# Binder variants against a hydrogenase maturation protease

The target is a hydrogenase maturation protease from Bacteroidota.

Target sequence: MSGQKLNKLIIGIGNEGRGDDGLGWRFAEKMEAVFSDVFDVEYRYQLQVEDAELVSQYDFVVFADATVEIFDKGFEFSPCKLTGEYFFSSHTQSPEAVMYLSKRLYKKLPEAFIMRICGNEWEMGIGLSLQASKSLEKAIAYFEKYVINF

Starting binder: SKEKERKLKRDLMIIFNYQEAIATIQQKIRDLEAMEDSDEVEREVERFKRILALLQTALADEEEQYARRLAQ

In silico complex, binder last:
């Protein structure tokens, strides 16, 4: 039971010690608490090359992260598209780079999406701003209603 | 040609990125090998060695592509 690998993965990305940069982890924590029978959940400060191996083992992957971008609804859920760019770095990787490496190294390209949740305050400290908490609630509600059955 | 030069520069950039990723993975293996032995450490070492082999194969493929393009 606890050792059975599921076919869907959520990776929460960020640093909960930097204010709203904890949004990706907070999203992932909620999904783990409520939907651990649907998703395996992982936490990262930064994506790395070896995360390509991890994502290659799944059919469906969601990268959850904070964003400085402004969206009216407080979040954006969108496909993780390979743009034809072949740039990955030696250390920190974007979701797109991880998916590129999954395809290049493992011949596996999961269906992948990025949940970007609007943050407002980025200073040192644990805890979300009020606005970020509301954005997180909206992202969770959207995900539960429209995404959970992928 | 300009097109050939642009593709050669992309090849070199990709090669560099693979070389740096390989160095990073090699360092992770060294760090693990310096830890106290355990079944978990041994499994992680073997996992990173598999990742390293895949990166080395990908690098070799990119180096071959670069050499072919350079010779055209």
């Amino acid at each position: 039971m606890s050792g059975q690998k599921l076919n869907k993965l959520i990776i929460g990305i960020g640093n909960e010690g930097r204010g709203d940069d904890g949004l990706g982890w907070r999203f992932a924590e909620k999904m783990e608490a409520v939907f651990s029978d649907v998703f395996d959940v992982e936490y990262r400060y930064q994506l790395q090359v070896e995360d390509a191996e991890l994502v290659s083992q799944y059919d469906f992957v969601v990268f959850a992260d904070a964003t400085v971008e402004i969206f009216d609804k407080g979040f954006e859920f969108s496909p993780c598209k390979l743009t034809g760019e072949y740039f990955f770095s030696s250390h920190t990787q974007s979701p797109e780079a991880v998916m590129y490496l999954s395809k290049r190294l493992y011949k596996k390209l999961p269906e992948a999406f990025i949940m970007r949740i609007c943050g407002n305050e980025w200073e040192m400290g644990i805890g979300l701003s009020l606005q970020a908490s509301k954005s997180l609630e909206k992202a969770i509600a959207y995900f539960e209603k429209y995404v959970i059955n992928f | 040609s300009k097109e050939k030069e642009r593709k050669l520069k992309r090849d070199l950039m990709i090669i560099f990125n693979y070389q740096e990723a390989i160095a990073t993975i090699q360092q992770k293996i060294r760090d693990l090998e310096a830890m106290e032995d355990s079944d978990e450490v041994e499994r992680e070492v073997e996992r990173f060695k598999r990742i390293l082999a895949l990166l080395q194969t990908a690098l070799a493929d990119e180096e071959e592509q670069y050499a072919r393009r350079l010779a055209q």

All structures and changes in binding described here come from computation, not from measurement.

## Variant 1: R to Q at position 10, I to V at 25, I to V at 51

These binder replacements greatly reduce predicted binding relative to the starting design. Binder I51 rests against target E50, whereas the shorter V51 only grazes target V49, E50, E53 and Y106. Position 25 loses its faint contact with E50, and position 10 stays marginal. Lost hydrophobic bulk is a plausible cause, though no replacement is isolated. The starting design remains the current lead.

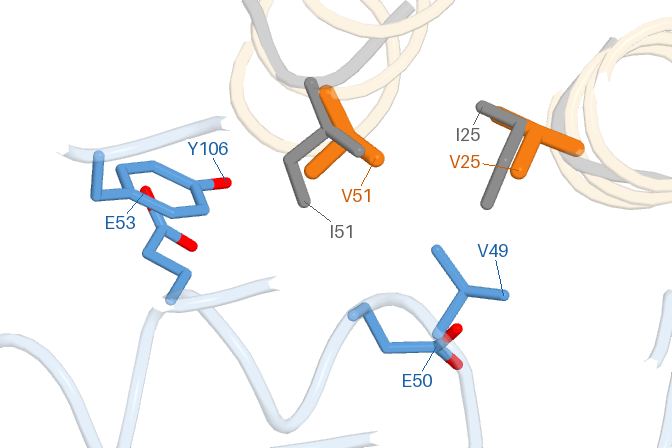
I to V at positions 51 and 25 near target V49, E50, E53 and Y106, with old side chains gray, new ones orange and target residues blue. Each close-up shows one of several predicted models, with close polar atoms joined by dashes; the discussion ignores those that don't recur across predictions.

## Variant 2: E to D at position 20, R to H at 47

This pair is predicted to be strongly deleterious. Binder D20 stays against target S90 and adds a hydrogen bond to it. Binder R47's salt bridge with target E53 becomes a hydrogen bond from H47. Histidine is shorter and mostly uncharged, so it probably suits this acidic site less well.

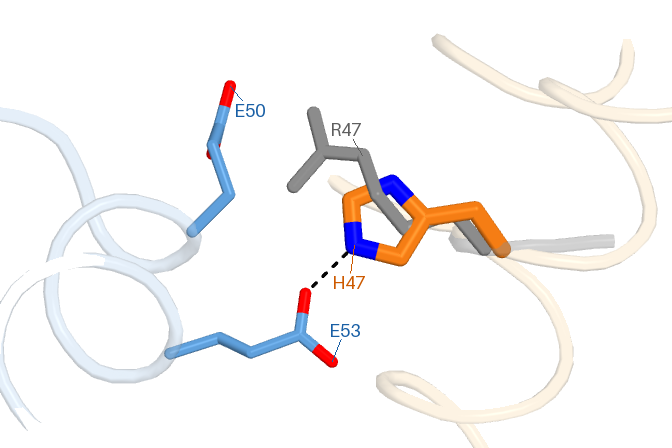
R to H at position 47, with target E50 and E53.

## Variant 3: I to Y at position 14, Y to L at 18, I to K at 51

Predicted binding is sharply reduced, and the binder cannot be placed reliably. In the current lead, I14 grazes target Y86, Y18 lies against target F88, and I51 meets target E50. Lysine might seem a natural partner for that glutamate, but burying a charge can be costly. Without a dependable structure, the cause stays open.

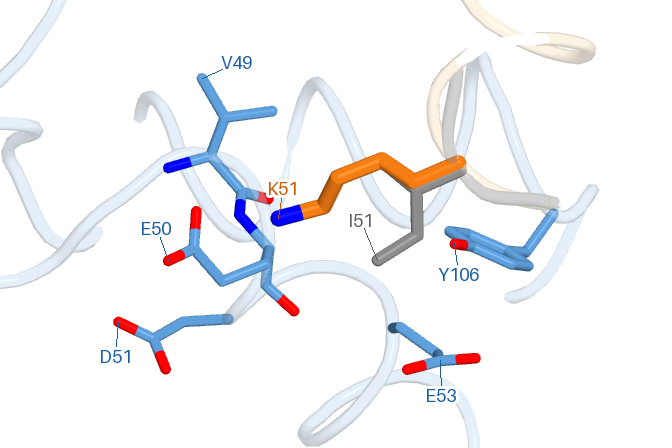
I to K at position 51, overlaid on the earlier pose, with target V49, E50, D51, E53 and Y106.

## Variant 4: I to V at position 14, R to Q at 47

The result is a large reduction in predicted binding. Binder V14 makes fuller contact with target Y86, but Q47 offers target E53 only a hydrogen bond in place of a salt bridge. Binder R50 picks up a bridge to E53, while binder L55 leaves target V49. If losing R47 is the cause, a neighbouring arginine does not make up for it.

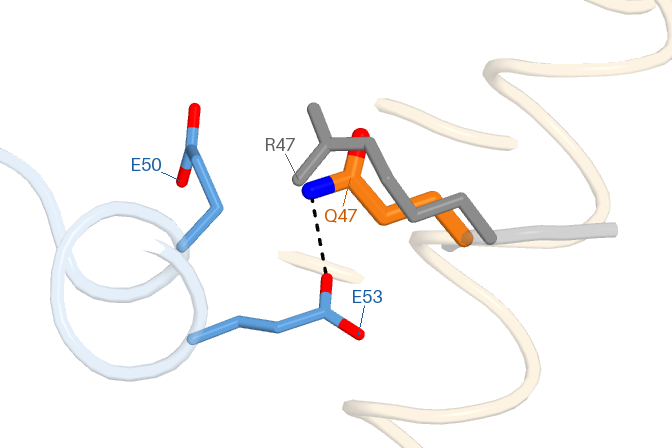
R to Q at position 47, beside target E50 and E53.

## Variant 5: I to L at position 25, I to L at 51, A to F at 58

Together these are predicted to be highly deleterious. Binder L25 loses a faint contact with target E50, yet L51 keeps E50 and adds target V49. Binder F58 settles against target R104 and L105, which alanine only brushed. These mostly fuller contacts do not explain the loss.

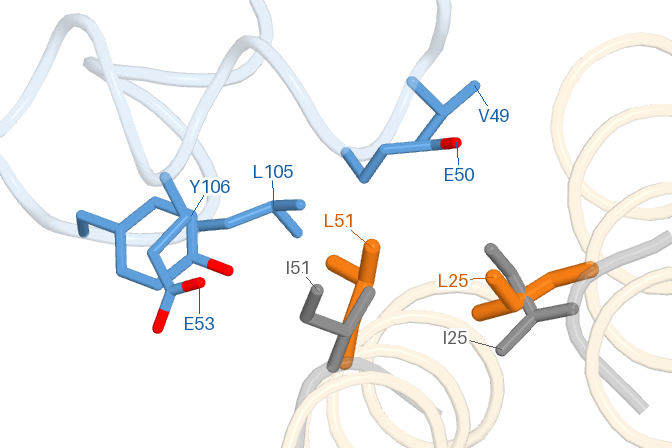
I to L at positions 51 and 25, with target V49, E50, E53, L105 and Y106.

## Variant 6: M to K at position 13, D to E at 61

Predicted binding is improved, and both replacements enter the current lead. Binder K13 gives up methionine's contact with target F87, while E61 keeps the salt bridge to target R104. The longer glutamate may reach that arginine more comfortably, or lysine may suit an exposed position. The two effects cannot be separated.

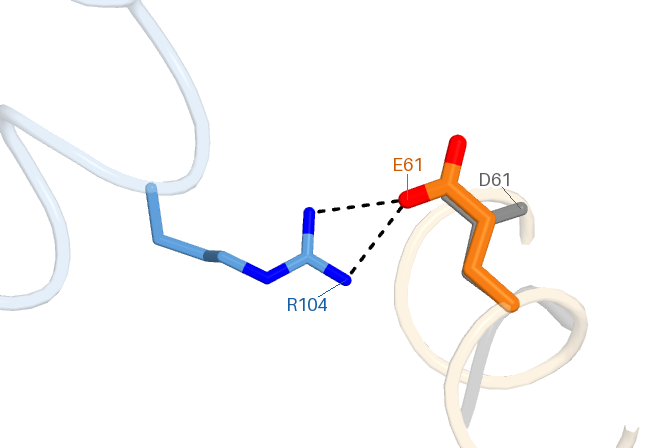
D to E at position 61, with target R104.

## Variant 7: K to P at position 28, L to I at 54, E to G at 61

This combination greatly reduces predicted binding and yields no trustworthy complex. In the current lead, K28 bonds with target Q48 and E50, L54 rests on target Y106, and E61 pairs with target R104. Proline and glycine remove these charged partners and tend to destabilize helices, so both fold and interface may suffer.

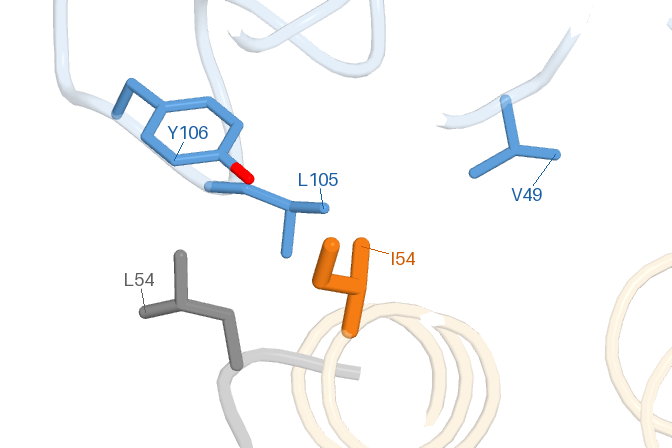
L to I at position 54, near target V49, L105 and Y106.

## Variant 8: K to N at position 13, Y to L at 18, E to L at 20

The set is predicted to be beneficial, and all three are carried into the current lead. Binder N13 skims target F87, L18 trades tyrosine's contact with target F88 for a light touch on target L101, and L20 leaves target S90.

The gains appear elsewhere: binder A21 and I25 now meet target V49 as binder L55 leaves it, and binder A58 meets target R104. This suggests a better seating of the helices. L18 also appeared in variant 3, so it is unlikely to explain that loss alone.

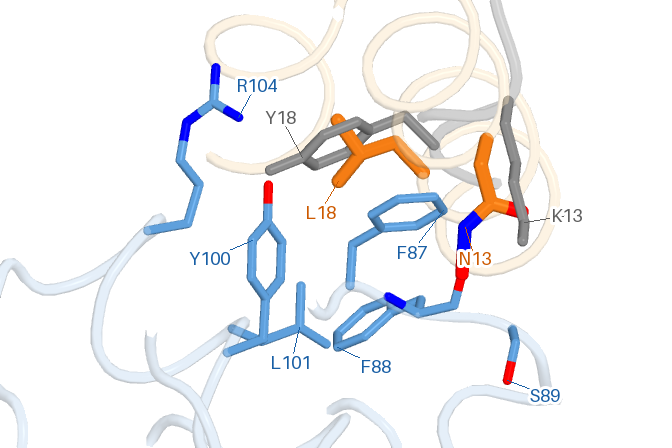
Y to L at position 18 and K to N at 13, with target F87, F88, Y100 and L101.

## Variant 9: L to V at position 18, R to H at 47

Here predicted binding is heavily reduced. Binder V18 gains contact with target Y100, and N13 and E62 also pick up contacts. However, H47 again turns the salt bridge with target E53 into a hydrogen bond, and binder K28 and A58 sit less snugly on target E50 and R104, respectively. Losing R47 is the common thread with variants 2 and 4.

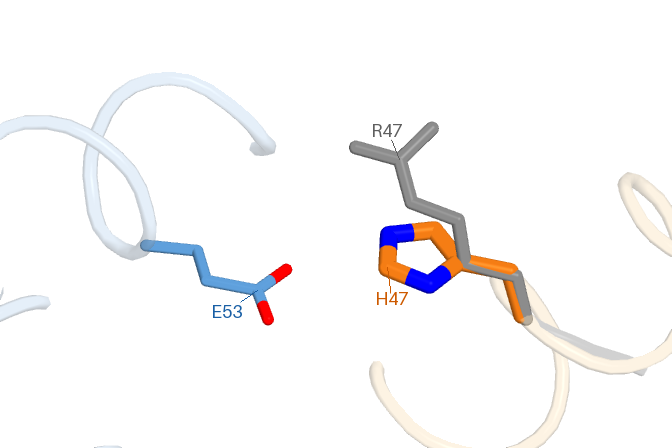
R to H at position 47 beside target E53, with the old binder overlaid on the new pose.

## Variant 10: D to S at position 37, D to G at 39

Predicted binding is essentially unchanged, and the current lead stays. Binder position 37 lies in a loop and 39 in the second helix. Neither engages the target steadily before or after, which probably explains the tolerance.

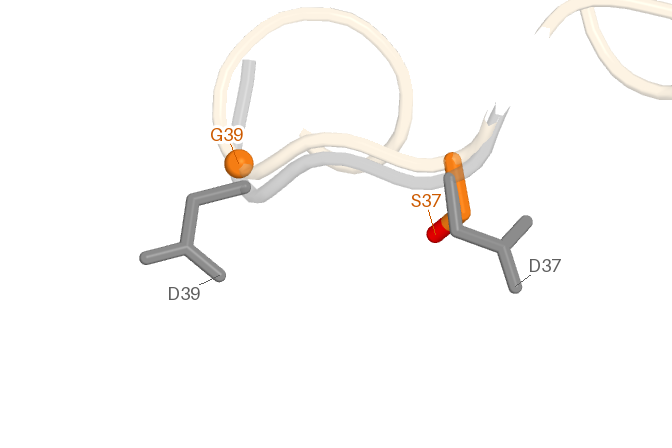
D to S at position 37 and D to G at 39, with the old binder overlaid on the new pose and no target residue nearby.

## Variant 11: N to M at position 13, N to G at 17

These replacements are predicted to be roughly neutral and are not kept. Binder M13 lies against target E85, where asparagine had skimmed target F87. Binder G17 loses a hydrogen bond to the backbone of target F88 and most of its contact there. Either that bond contributes little or methionine compensates.

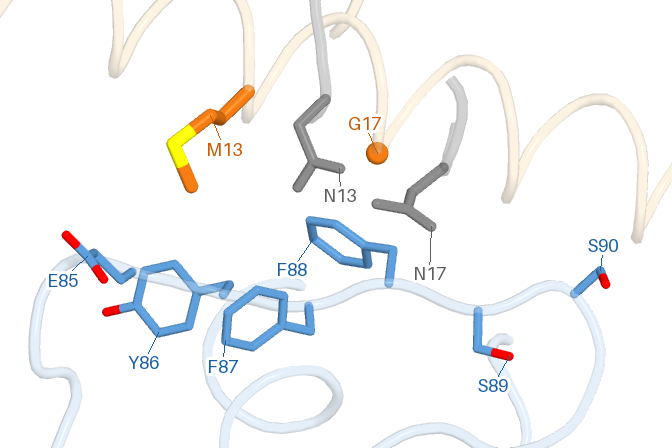
N to G at position 17 and N to M at 13, along target E85 to S90.

## Variant 12: R to Q at position 10, Q to K at 19, E to Q at 46

Predicted binding stays about level, so the current lead is retained. Binder R10's hydrogen bond to the backbone of target G84 fades to a glancing contact with Q10, suggesting that the bond is dispensable. Positions 19 and 46 have no stable target partner in either form.

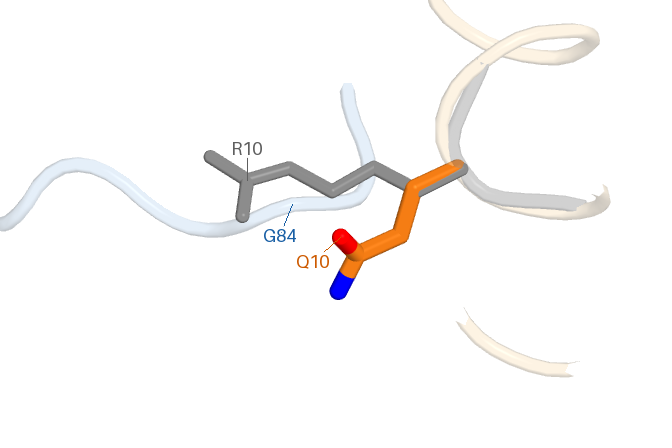
R to Q at position 10 near target G84, with the old binder overlaid on the new pose.

## Variant 13: I to W at position 14, E to Y at 62

A strongly deleterious effect is predicted. Binder W14 keeps target Y100 and exchanges target F87 for Y86 and F88. Binder Y62 hydrogen bonds to target Y100 and R104 but forfeits the salt bridge with R104, and binder A58 loses its backbone hydrogen bond to that arginine. The bulky rings may prevent close seating despite their new contacts.

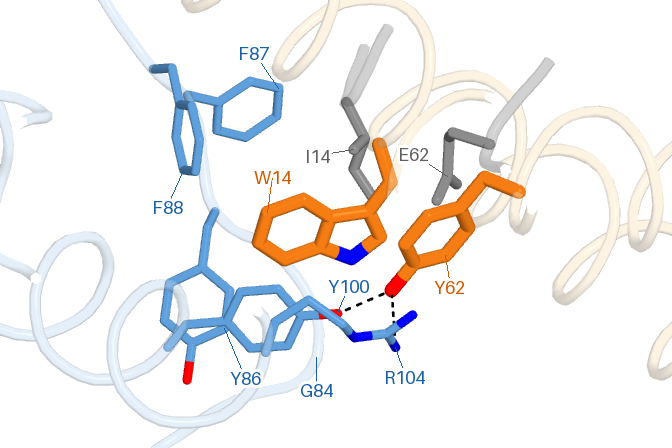
I to W at position 14 and E to Y at 62, with target Y86, F87, F88, Y100 and R104.

## Variant 14: R to K at position 47, E to Y at 61

The pair reduces predicted binding by a wide margin. Binder K47 keeps its positive charge but no longer holds target E53, suggesting that arginine's reach and forked tip matter. Binder Y61 leans on target R104 without glutamate's salt bridge, and binder A21, K28 and A58 also lose contacts. Either broken charge pair could be responsible.

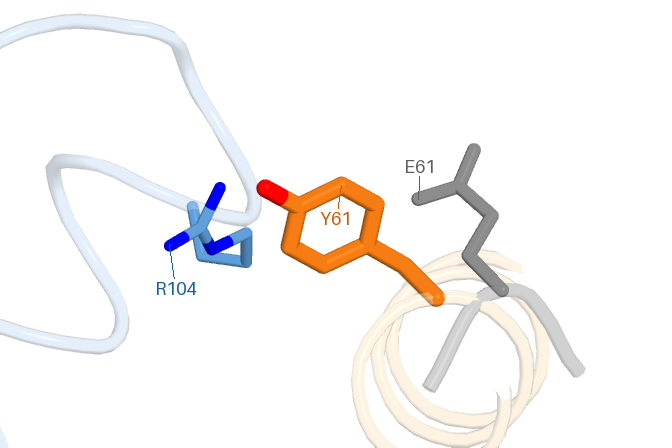
E to Y at position 61, with target R104.

## Variant 15: R to Q at position 10, N to G at 17

The prediction is close to neutral, and neither replacement is adopted. Binder Q10 and G17 lose the hydrogen bonds to the backbones of target G84 and F88, respectively. Taken with variants 11 and 12, this suggests that these polar contacts add little, perhaps because water satisfies the same groups about as well.

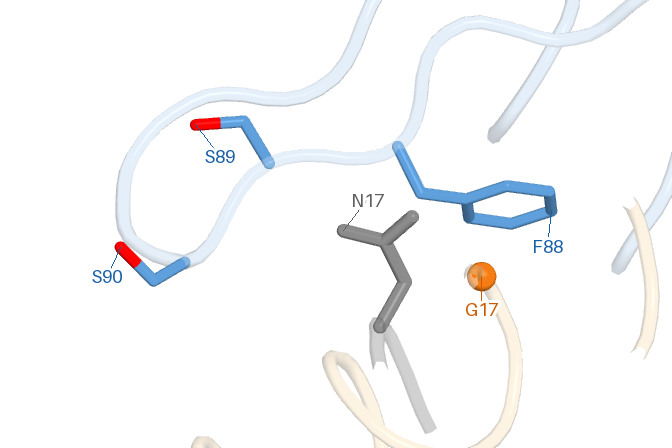
N to G at position 17, near target F88, S89 and S90.

## Variant 16: K to H at position 28, I to H at 51

Predicted binding is severely reduced, with no reliable arrangement of the two chains. In the current lead, K28 hydrogen bonds to target Q48 and forms a salt bridge with target E50, against which binder I51 also rests. Histidine probably reproduces neither lysine's long, charged arm nor isoleucine's nonpolar shape.

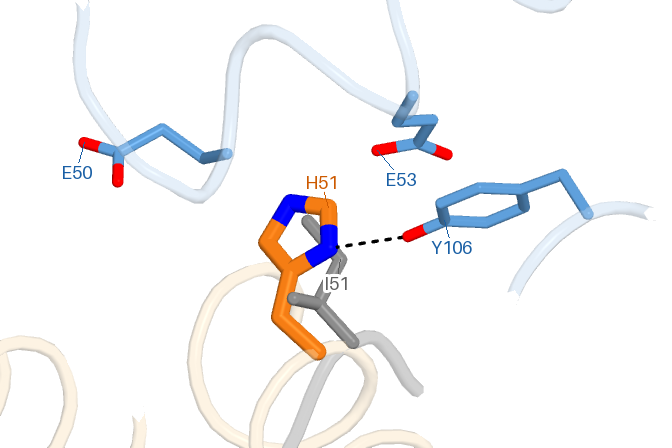
I to H at position 51, with target E50, E53 and Y106.

## Variant 17: N to L at position 17, E to Q at 62

This variant improves predicted binding and becomes the current lead. Binder L17 leaves target F88 to lie against target T92 and Y100, and binder T24 gains contact with target V49. Binder Q62 holds target R104 by a hydrogen bond instead of a salt bridge, so a charge at 62 appears unnecessary. Trading a dispensable polar bond for hydrophobic contact is a plausible source of the gain, although neither replacement is tested alone.

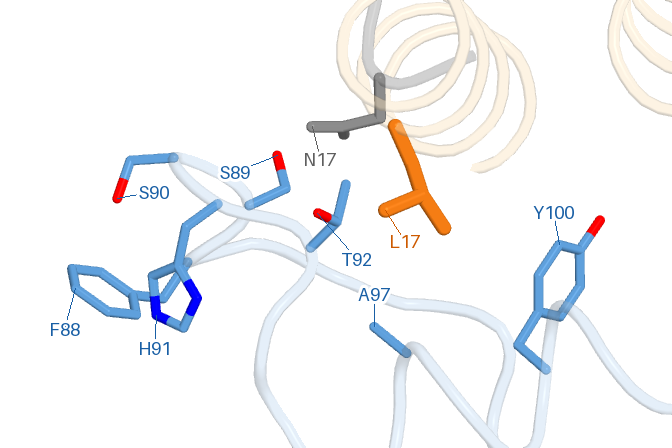
N to L at position 17, with target F88 to T92, A97 and Y100.

## Variant 18: I to Y at position 14, A to R at 21

The two are predicted to be very deleterious, and the binder's placement becomes uncertain. In the current lead, I14 sits against target Y100 and A21 against target V49. A long, charged arginine probably fits poorly where a methyl group meets valine, and tyrosine may add crowding at 14.

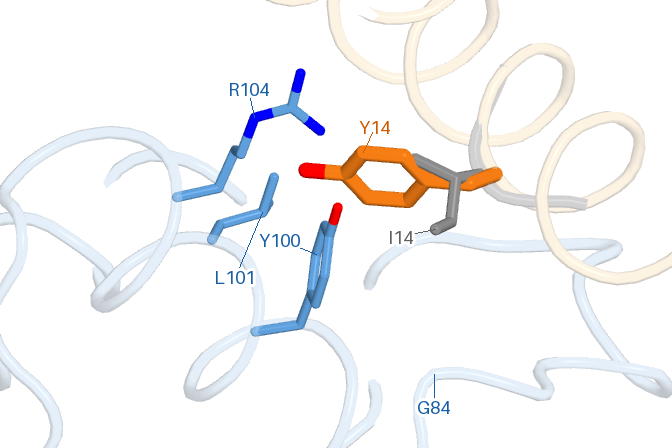
I to Y at position 14, overlaid on the earlier pose, with target G84, Y100, L101 and R104.

## Variant 19: L to Y at position 20, A to Y at 58

Predicted binding is greatly reduced. Binder position 20 moves from target H91 and T92 to target F88 and Q93, while Y58 contacts target R104 and L105 and bonds to the R104 backbone. Binder R10 and L17 find new partners, but binder L17, I51 and L54 lose target T92, E50 and Y106, respectively. Variant 5 also put a ring at 58, so bulk there may unsettle the wider fit.

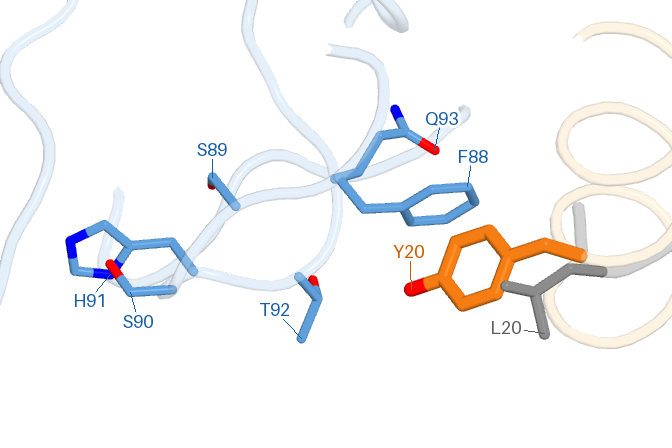
L to Y at position 20, along target F88 to Q93.

## The final design

Variant 17 is the best overall, with a confidently modelled interface and predicted binding greatly improved over the start. It carries M to N at position 13, N to L at 17, Y to L at 18, E to L at 20, D to E at 61 and E to Q at 62.

Final binder: SKEKERKLKRDLNIIFLLQLAIATIQQKIRDLEAMEDSDEVEREVERFKRILALLQTALAEQEEQYARRLAQ

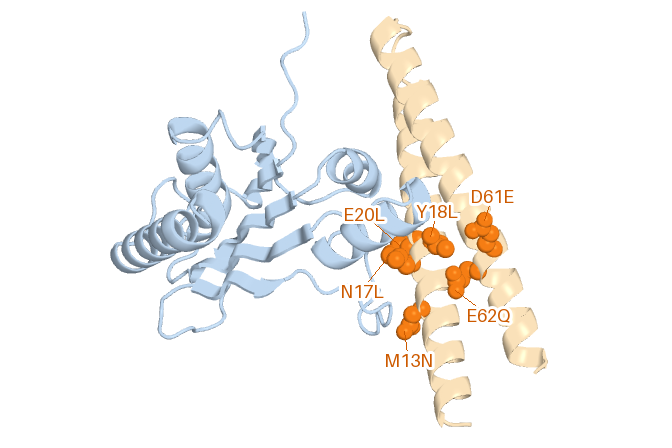
The final complex, with the target pale blue, the binder pale orange and side chains that differ from the start as orange spheres.

## What the target wants from a binder

Replacements always came in groups, so preferences at single positions are inferences. The predictions favor complementary charges: binder K28 and R47 facing target E50 and E53, and binder E61 facing target R104, supported by a polar residue such as Q62.

They also favor closely fitted, mostly aliphatic side chains. On the first helix, I14, L17 and L20 cover target Y100, T92 and H91, while A21, T24 and I25 gather around target V49. On the second, F48 and I51 rest against target E50, L54 and L55 cover target L105 and Y106, and the small A58 sits close to target R104. Binder positions 10, 13, 19, 37, 39 and 46 appear tolerant.

The predictions disfavor variants that replace R47, even with lysine, disturb K28 or I51, put arginine at 21, or add aromatic rings at 14 or 58. They favor preserving the fit of both helices over adding local contacts with larger side chains.